# Tuning a minibinder against a bacterial GatB/YqeY domain

This site on a bacterial GatB/YqeY domain-containing protein poses a problem of mixed chemistry. Its helices carry lysines, an arginine and a few acids right beside methionines, leucines and a tyrosine, so a binder must cover greasy surface without stranding the neighbouring charges.

Target sequence: MKDKLKSAMKEALKAKDKVRLDTIRSLLSAIQYEEMQQNKDSLSDDAVLAVLKRELKRRKEELDFAKQSGREDLIKELELQIKAVEEFLPEQLDSNTLEKIVAEIVSSQESPSIGSVMKTLKEKYSGQYDARLASELVRKTLQ

Starting 82-residue minibinder: QEFSARDLMLLLAVDPDEETVAEFKKLVRRRGPKNPKAKELYALLEAGDADSKKKARRLAKELYIEGAKFKGGEKYYFPPDQ

Computed backbone of the complex, before any changes:
């Protein structure tokens, strides 16, 4: 993942794509800070995806605030930033689709548990969902 | 077209690939480093063996994080009074 981000950063610089460049720079920076906080030379691919998803969520929240205040210039910039982050993530499942998937996995398992359902979800849909939301949906479905 | 010193630290921290190393050495030769850690990084990249590259990645990460705390990050790496 970091090698893909590095190559894209070089490409964005050569193309003079300032918003994409600044966004990729911020993603690599966030990964580097997380590595330092965990005292690791390199994060696992799953840990890198978690950082990218956190950065995406933050920007989507900022976009919501910008829309409420009617800041058109900020809205356009944030939409470009979100597009740039999404380039490095698999397609995200909405909560309705995720709920249906969880229900299907639960019904397909003979003795479903939080652990077994979450394991299957990770095997089939890694990086396409918010882990906290998924675990809440699994718990609710198993009730 | 040209990478800043801050961008080069970030890229070297990921991987000291041939292009990134060449751009860093070019910058150091042009600016004449006063920062002892920038001198150390240059020496590690000159050595080029696997252990030296591993140390270079760690040092570049340290330099990136330290430089990001200073306003005008280029001044952190290459102070103007040489």
């Amino acid at each position: 993942m970091k090698d893909k981000l590095k190559s894209a950063m070089k490409e964005a610089l050569k193309a003079k794509d300032k918003v994409r460049l600044d966004t990729i720079r911020s993603l690599l920076s966030a990964i580097q800070y997380e590595e330092m906080q965990q005292n690791k030379d390199s994060l696992s691919d799953d840990a890198v995806l978690a950082v990218l998803k956190r950065e995406l969520k933050r920007r989507k929240e900022e976009l919501d605030f910008a829309k409420q205040s009617g800041r058109e210039d900020l809205i356009k910039e944030l939409e470009l930033q979100i597009k740039a982050v999404e380039e490095f993530l698999p397609e995200q499942l909405d909560s309705n689709t995720l709920e249906k998937i969880v229900a299907e996995i639960v019904s397909s398992q003979e003795s479903p548990s939080i652990g077994s359902v979450m394991k299957t979800l990770k095997e089939k849909y890694s990086g396409q969902y918010d882990a906290r939301l998924a675990s809440e949906l699994v718990r609710k479905t198993l009730q | 077209q040209e990478f800043s010193a801050r961008d080069l630290m970030l890229l070297l921290a990921v991987d000291p690939d041939e292009e990134t190393v060449a751009e860093f050495k070019k910058l150091v030769r042009r600016r004449g480093p006063k920062n002892p850690k920038a001198k150390e990084l240059y020496a590690l990249l000159e050595a080029g063996d696997a252990d030296s590259k591993k140390k270079a990645r760690r040092l570049a990460k340290e330099l990136y994080i330290e430089g990001a705390k200073f306003k005008g990050g280029e001044k952190y790496y290459f102070p103007p009074d040489q």

All structures and changes in binding here are computed, and none is measured. Each trial is compared with the parent sequence, meaning the best design so far.

## Trial 1: D7V and L11V

D7V with L11V ranks far worse. In the parent's first helix, D7 forms a salt bridge with target R25 and touches target M9, while L11 lies against target K6 and M9. Valine removes the charge at one position and shortens the reach at the other. The variant cannot be placed reliably, and neither mutation can be blamed alone.

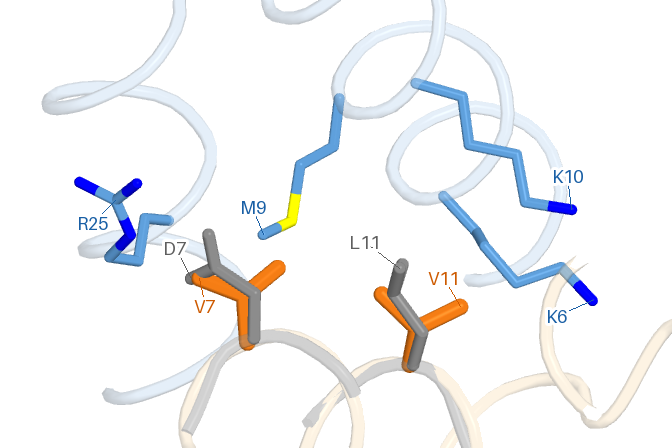
L11V and D7V laid onto the parent's pose near target K6, M9, K10 and R25, with old side chains gray, new ones orange and target residues blue. Here and below, any dashes link polar atoms that lie close in one sampled model; the text goes by what most predictions agree on, which may be fewer bonds.

## Trial 2: D17E

D17E is predicted to be deleterious. The binder's loop aspartate bridges target K6 and K10, and glutamate keeps both bridges. However, binder T20 loses its hydrogen bond to target K10, and binder E19 its bridge to target K14. The extra methylene may disturb the surrounding network.

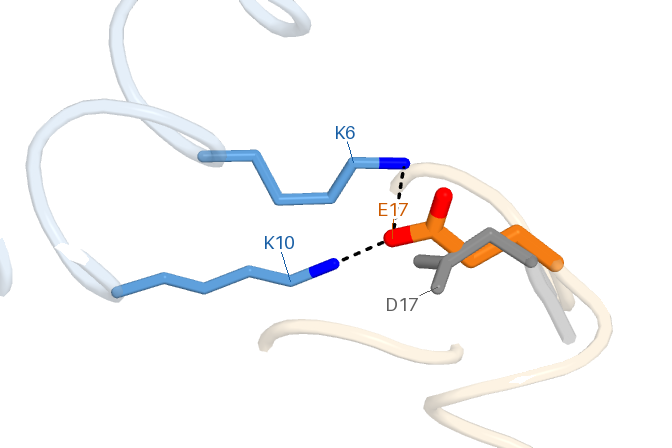
D17E with target K6 and K10.

## Trial 3: E2I and D7E

The E2I and D7E variant ranks worse. Binder position 2 only grazes target L13 either way, and E7 retains the contacts with target M9 and R25. Nearby, binder L11 leaves target M9 and binder R6 approaches the like-charged target R25. These shifts may contribute, but cannot be assigned to either mutation.

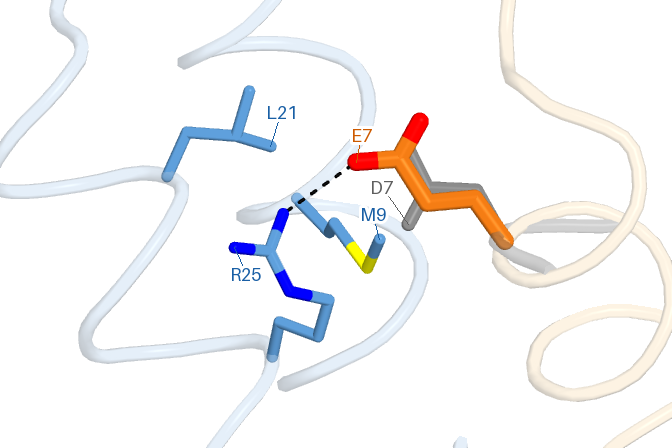
D7E with target M9, L21 and R25.

## Trial 4: I65F

I65F ranks better and joins the parent sequence. Isoleucine in the binder's fourth helix touches target Y33 and M36, and phenylalanine extends that contact to S29 and Q32. The broad ring probably covers this stretch of helix more fully, outweighing binder K61's lost hydrogen bonds to the target backbone at K40 and D41.

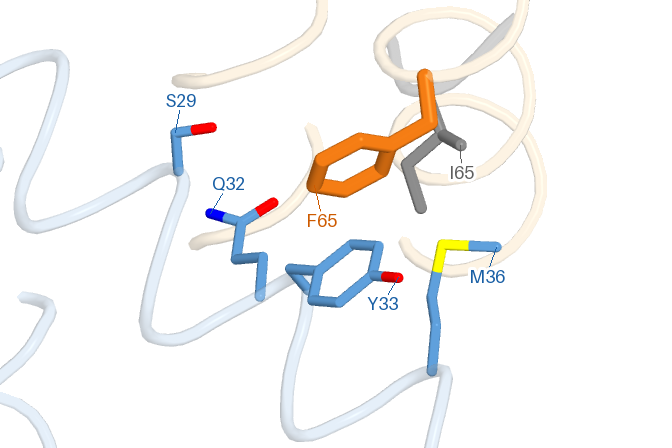
I65F with target S29, Q32, Y33 and M36.

## Trial 5: F3D and L11D

Combining F3D and L11D gives a large predicted loss. Binder F3, in the N-terminal loop, rests against target M9, K10 and L13, whereas aspartate there finds no lasting partner. The binder adopts a different pose, with D11 bridging to target K10. That ion pair seems a poor exchange for the nonpolar contacts of F3 and L11.

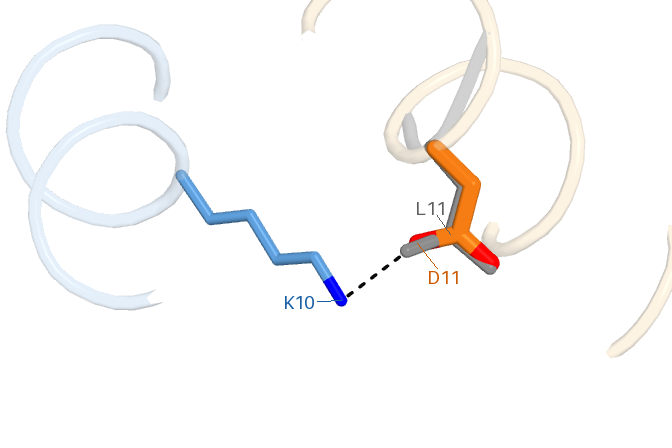
L11D near target K10, with the old binder laid onto the new pose.

## Trial 6: F3L

F3L is predicted to be neutral, so the parent stays. Leucine keeps the contact with target L13 but gives up M9 and K10, suggesting that a smaller hydrophobic side chain suffices.

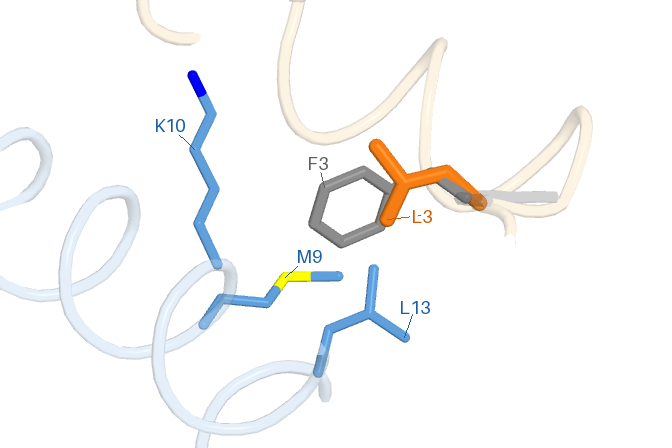
F3L with target M9, K10 and L13.

## Trial 7: L11K

L11K is expected to be a far weaker binder, and no reliable arrangement emerges. Binder L11 nestles against target K6 and M9, with a backbone hydrogen bond to K6. Lysine would put a positive charge beside target lysines and over a methionine. This single mutation shows the position is sensitive, consistent with the losses in the L11V and L11D pairs.

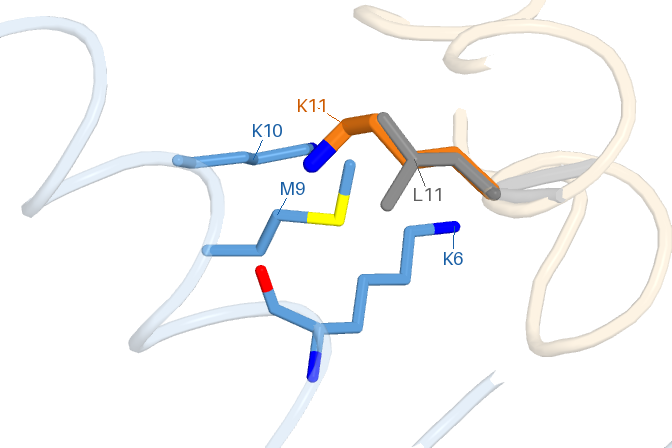
L11K laid onto the parent's pose near target K6, M9 and K10.

## Trial 8: L10N and K61Y

Together, L10N and K61Y rank far worse. Binder L10 sits among target M9, R25 and L28, while binder K61 runs along target Q32 and M36 and pairs with E35. Asparagine sacrifices nonpolar surface and tyrosine sacrifices charge. Either could matter, and the modelled complex is too uncertain to show new contacts.

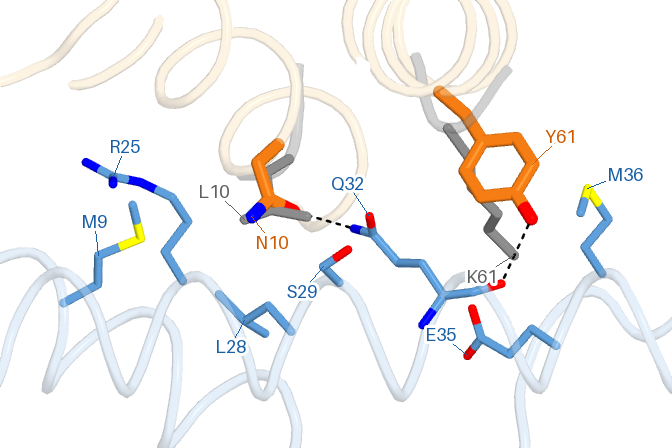
L10N and K61Y with target M9, R25, L28, S29, Q32, E35 and M36.

## Trial 9: E23A and K61R

E23A with K61R brings a predicted gain, and both are carried forward. Binder position 23, in the second helix, has no persistent target contact before or after. R61 preserves lysine's contacts with target Q32, E35 and M36 and adds a hydrogen bond to the target backbone at K40. The guanidinium group's extra donors offer a plausible explanation, though E23A could contribute indirectly.

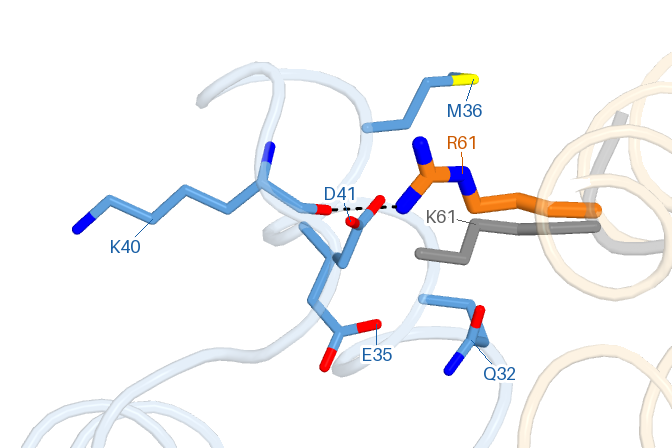
K61R with target Q32, E35, M36, K40 and D41.

## Trial 10: L11E and F65Y

A large loss is predicted for L11E with F65Y, which yields no dependable pose. Glutamate replaces the binder leucine beside target M9, and tyrosine adds a hydroxyl to the ring facing target Q32, Y33 and M36. Earlier results make L11E a suspect, but tyrosine's own effect remains unknown.

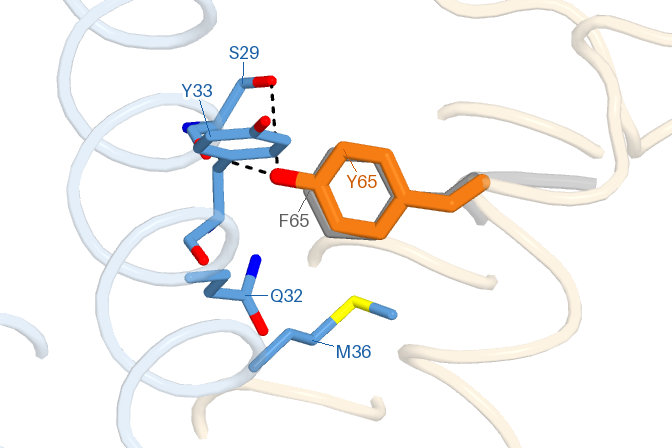
F65Y with target S29, Q32, Y33 and M36.

## Trial 11: D17V

D17V ranks worse. The salt bridges to target K6 and K10 disappear, leaving valine only brushing K6. Binder L11 also loses its backbone hydrogen bond to that lysine, so the aspartate may help organize nearby contacts.

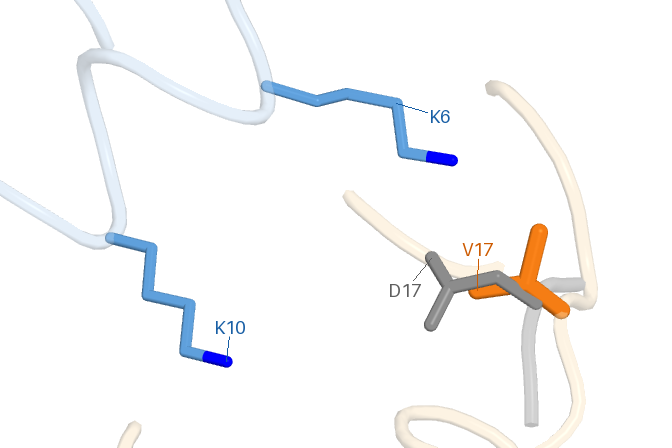
D17V with target K6 and K10.

## Trial 12: D15S

D15S ranks about the same and is not retained. Serine removes a loop charge close to target D3, keeps the backbone hydrogen bond to target K6 and adds another hydrogen bond to it. Binder L10 loses touch with target M9, so the changes may offset each other.

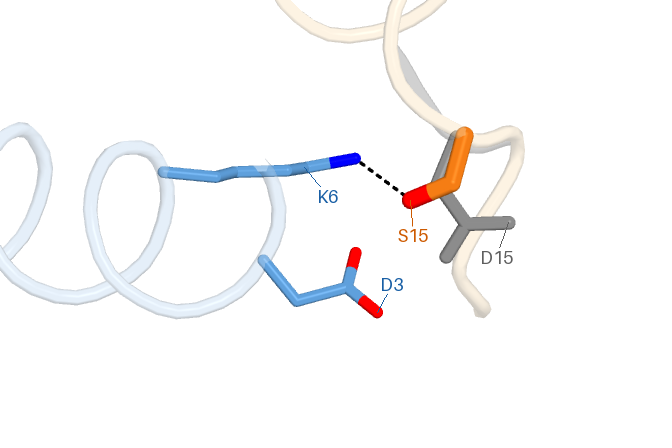
D15S with target D3 and K6.

## Trial 13: F65Q

F65Q is predicted to be strongly deleterious. Glutamine still reaches target Y33 and M36 but loses Q32, as does binder A13. A flexible polar amide is probably a poor substitute for the ring's flat, nonpolar face.

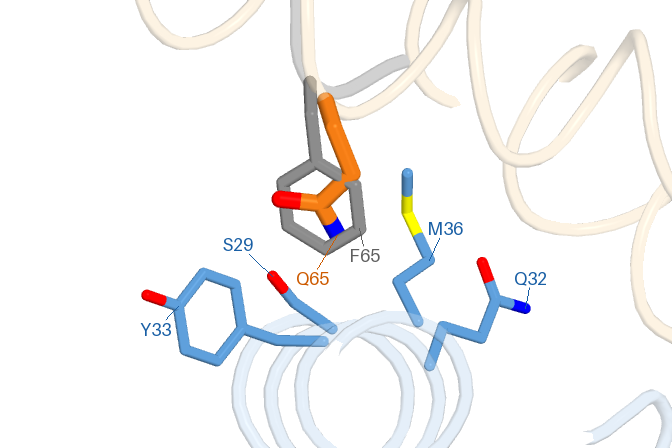
F65Q with target S29, Q32, Y33 and M36.

## Trial 14: D17L

With D17L, the design is expected to be a weaker binder. Leucine makes only glancing contact with target K6 and cannot bridge to either K6 or K10. Binder T20 also loses its hydrogen bond to target K6. As with valine, nonpolar bulk does not appear to replace the carboxylate.

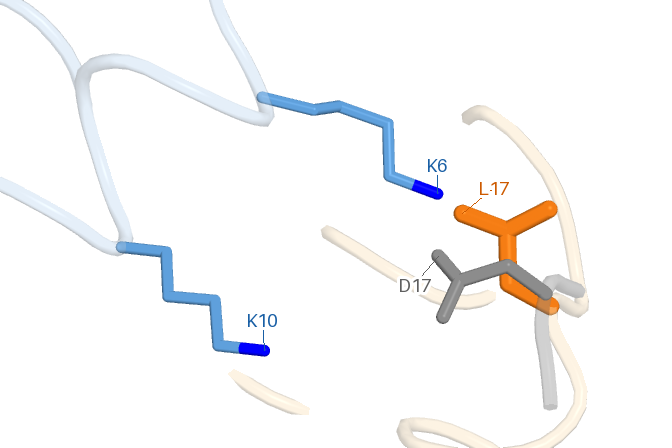
D17L with target K6 and K10.

## Trial 15: F65E

F65E ranks worse. Glutamate holds none of the ring's contacts with target Q32, Y33 and M36, and the binder's first helix shifts, with L10 leaving target M9 and meeting S29. This fits a preference for a hydrophobic residue at 65, although the contacts do not explain why glutamine fares worse still.

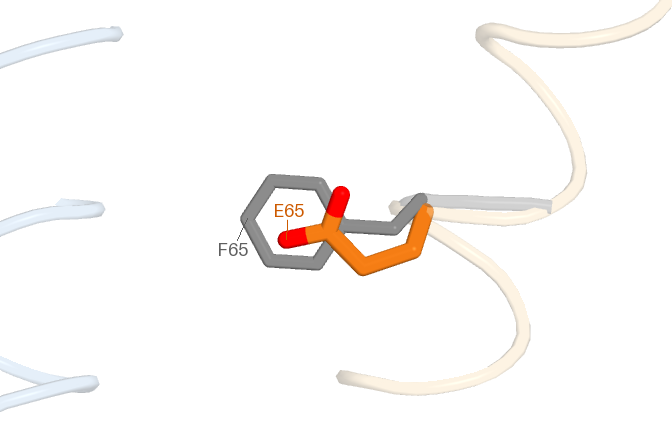
F65E with the old binder laid onto the new pose and no target residue close enough to draw.

## Trial 16: D17S and R57V

Pairing D17S with R57V produces a large predicted loss. Serine trades the bridges to target K6 and K10 for a hydrogen bond to K6. In the fourth helix, valine removes a positive charge near target K2 but also a hydrogen bond to the target backbone at D41. The drop exceeds those of the single mutations at 17, though each mutation's share is unresolved.

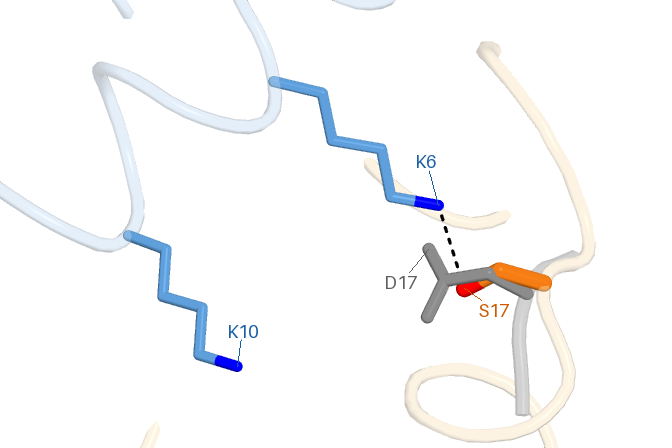
D17S with target K6 and K10.

## Trial 17: V14L and E19K

V14L plus E19K ranks far worse. At the end of the binder's first helix, leucine keeps valine's contact with target K2 but exchanges K6 for L28, and binder L10 loses target M9 and R25. E19K removes the second helix's salt bridge to target K10. Crowding, charge reversal or both could be responsible.

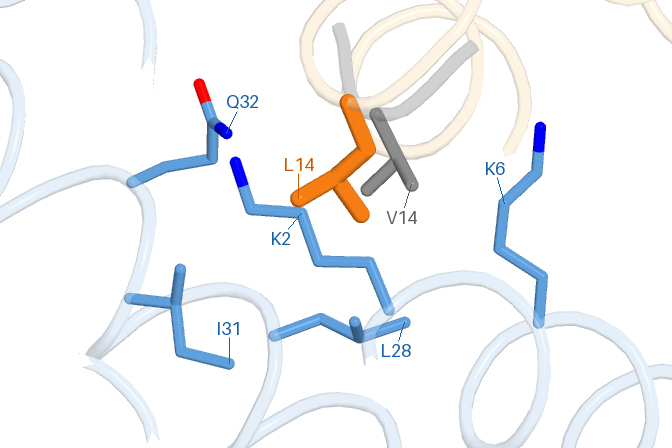
V14L with target K2, K6, L28, I31 and Q32.

## The final design: E23A, K61R and I65F

The best design comes from trial 9 and carries E23A, K61R and I65F. It ranks far better than the start, with a confidently predicted interface.

Final sequence: QEFSARDLMLLLAVDPDEETVAAFKKLVRRRGPKNPKAKELYALLEAGDADSKKKARRLARELYFEGAKFKGGEKYYFPPDQ

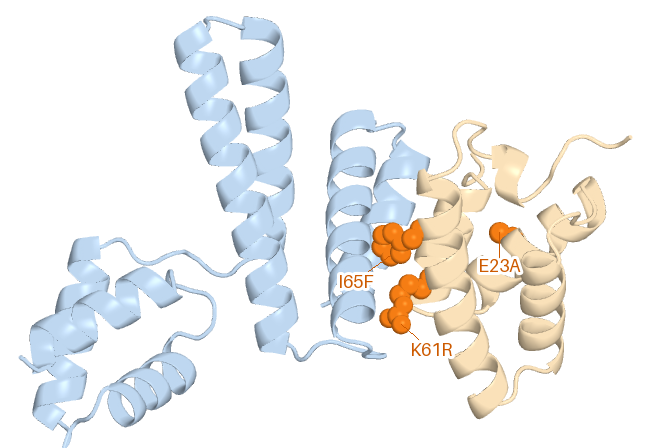
The final complex, with the target pale blue, the binder pale orange and side chains that differ from the start as orange spheres.

## What this target wants from a binder

The predictions favor nonpolar contacts bordered by well-placed charges. Binder L10 and L11 cover the area around target M9, with the clearest evidence for keeping L11. Binder position 65 does best with phenylalanine against target Q32, Y33 and M36, while position 3 accepts phenylalanine or leucine beside target L13.

Among the charges, the predictions favor aspartate at binder position 17, facing target K6 and K10, where even glutamate falls short. Binder D7 with target R25, binder E19 with target K10, and binder R61 with target E35 also feature in the best design, though their support comes from paired mutations. Binder position 15 tolerates serine.

The changes to avoid, by these predictions, are charge at binder position 11, glutamine or glutamate at 65, and lengthening or removing the acid at 17.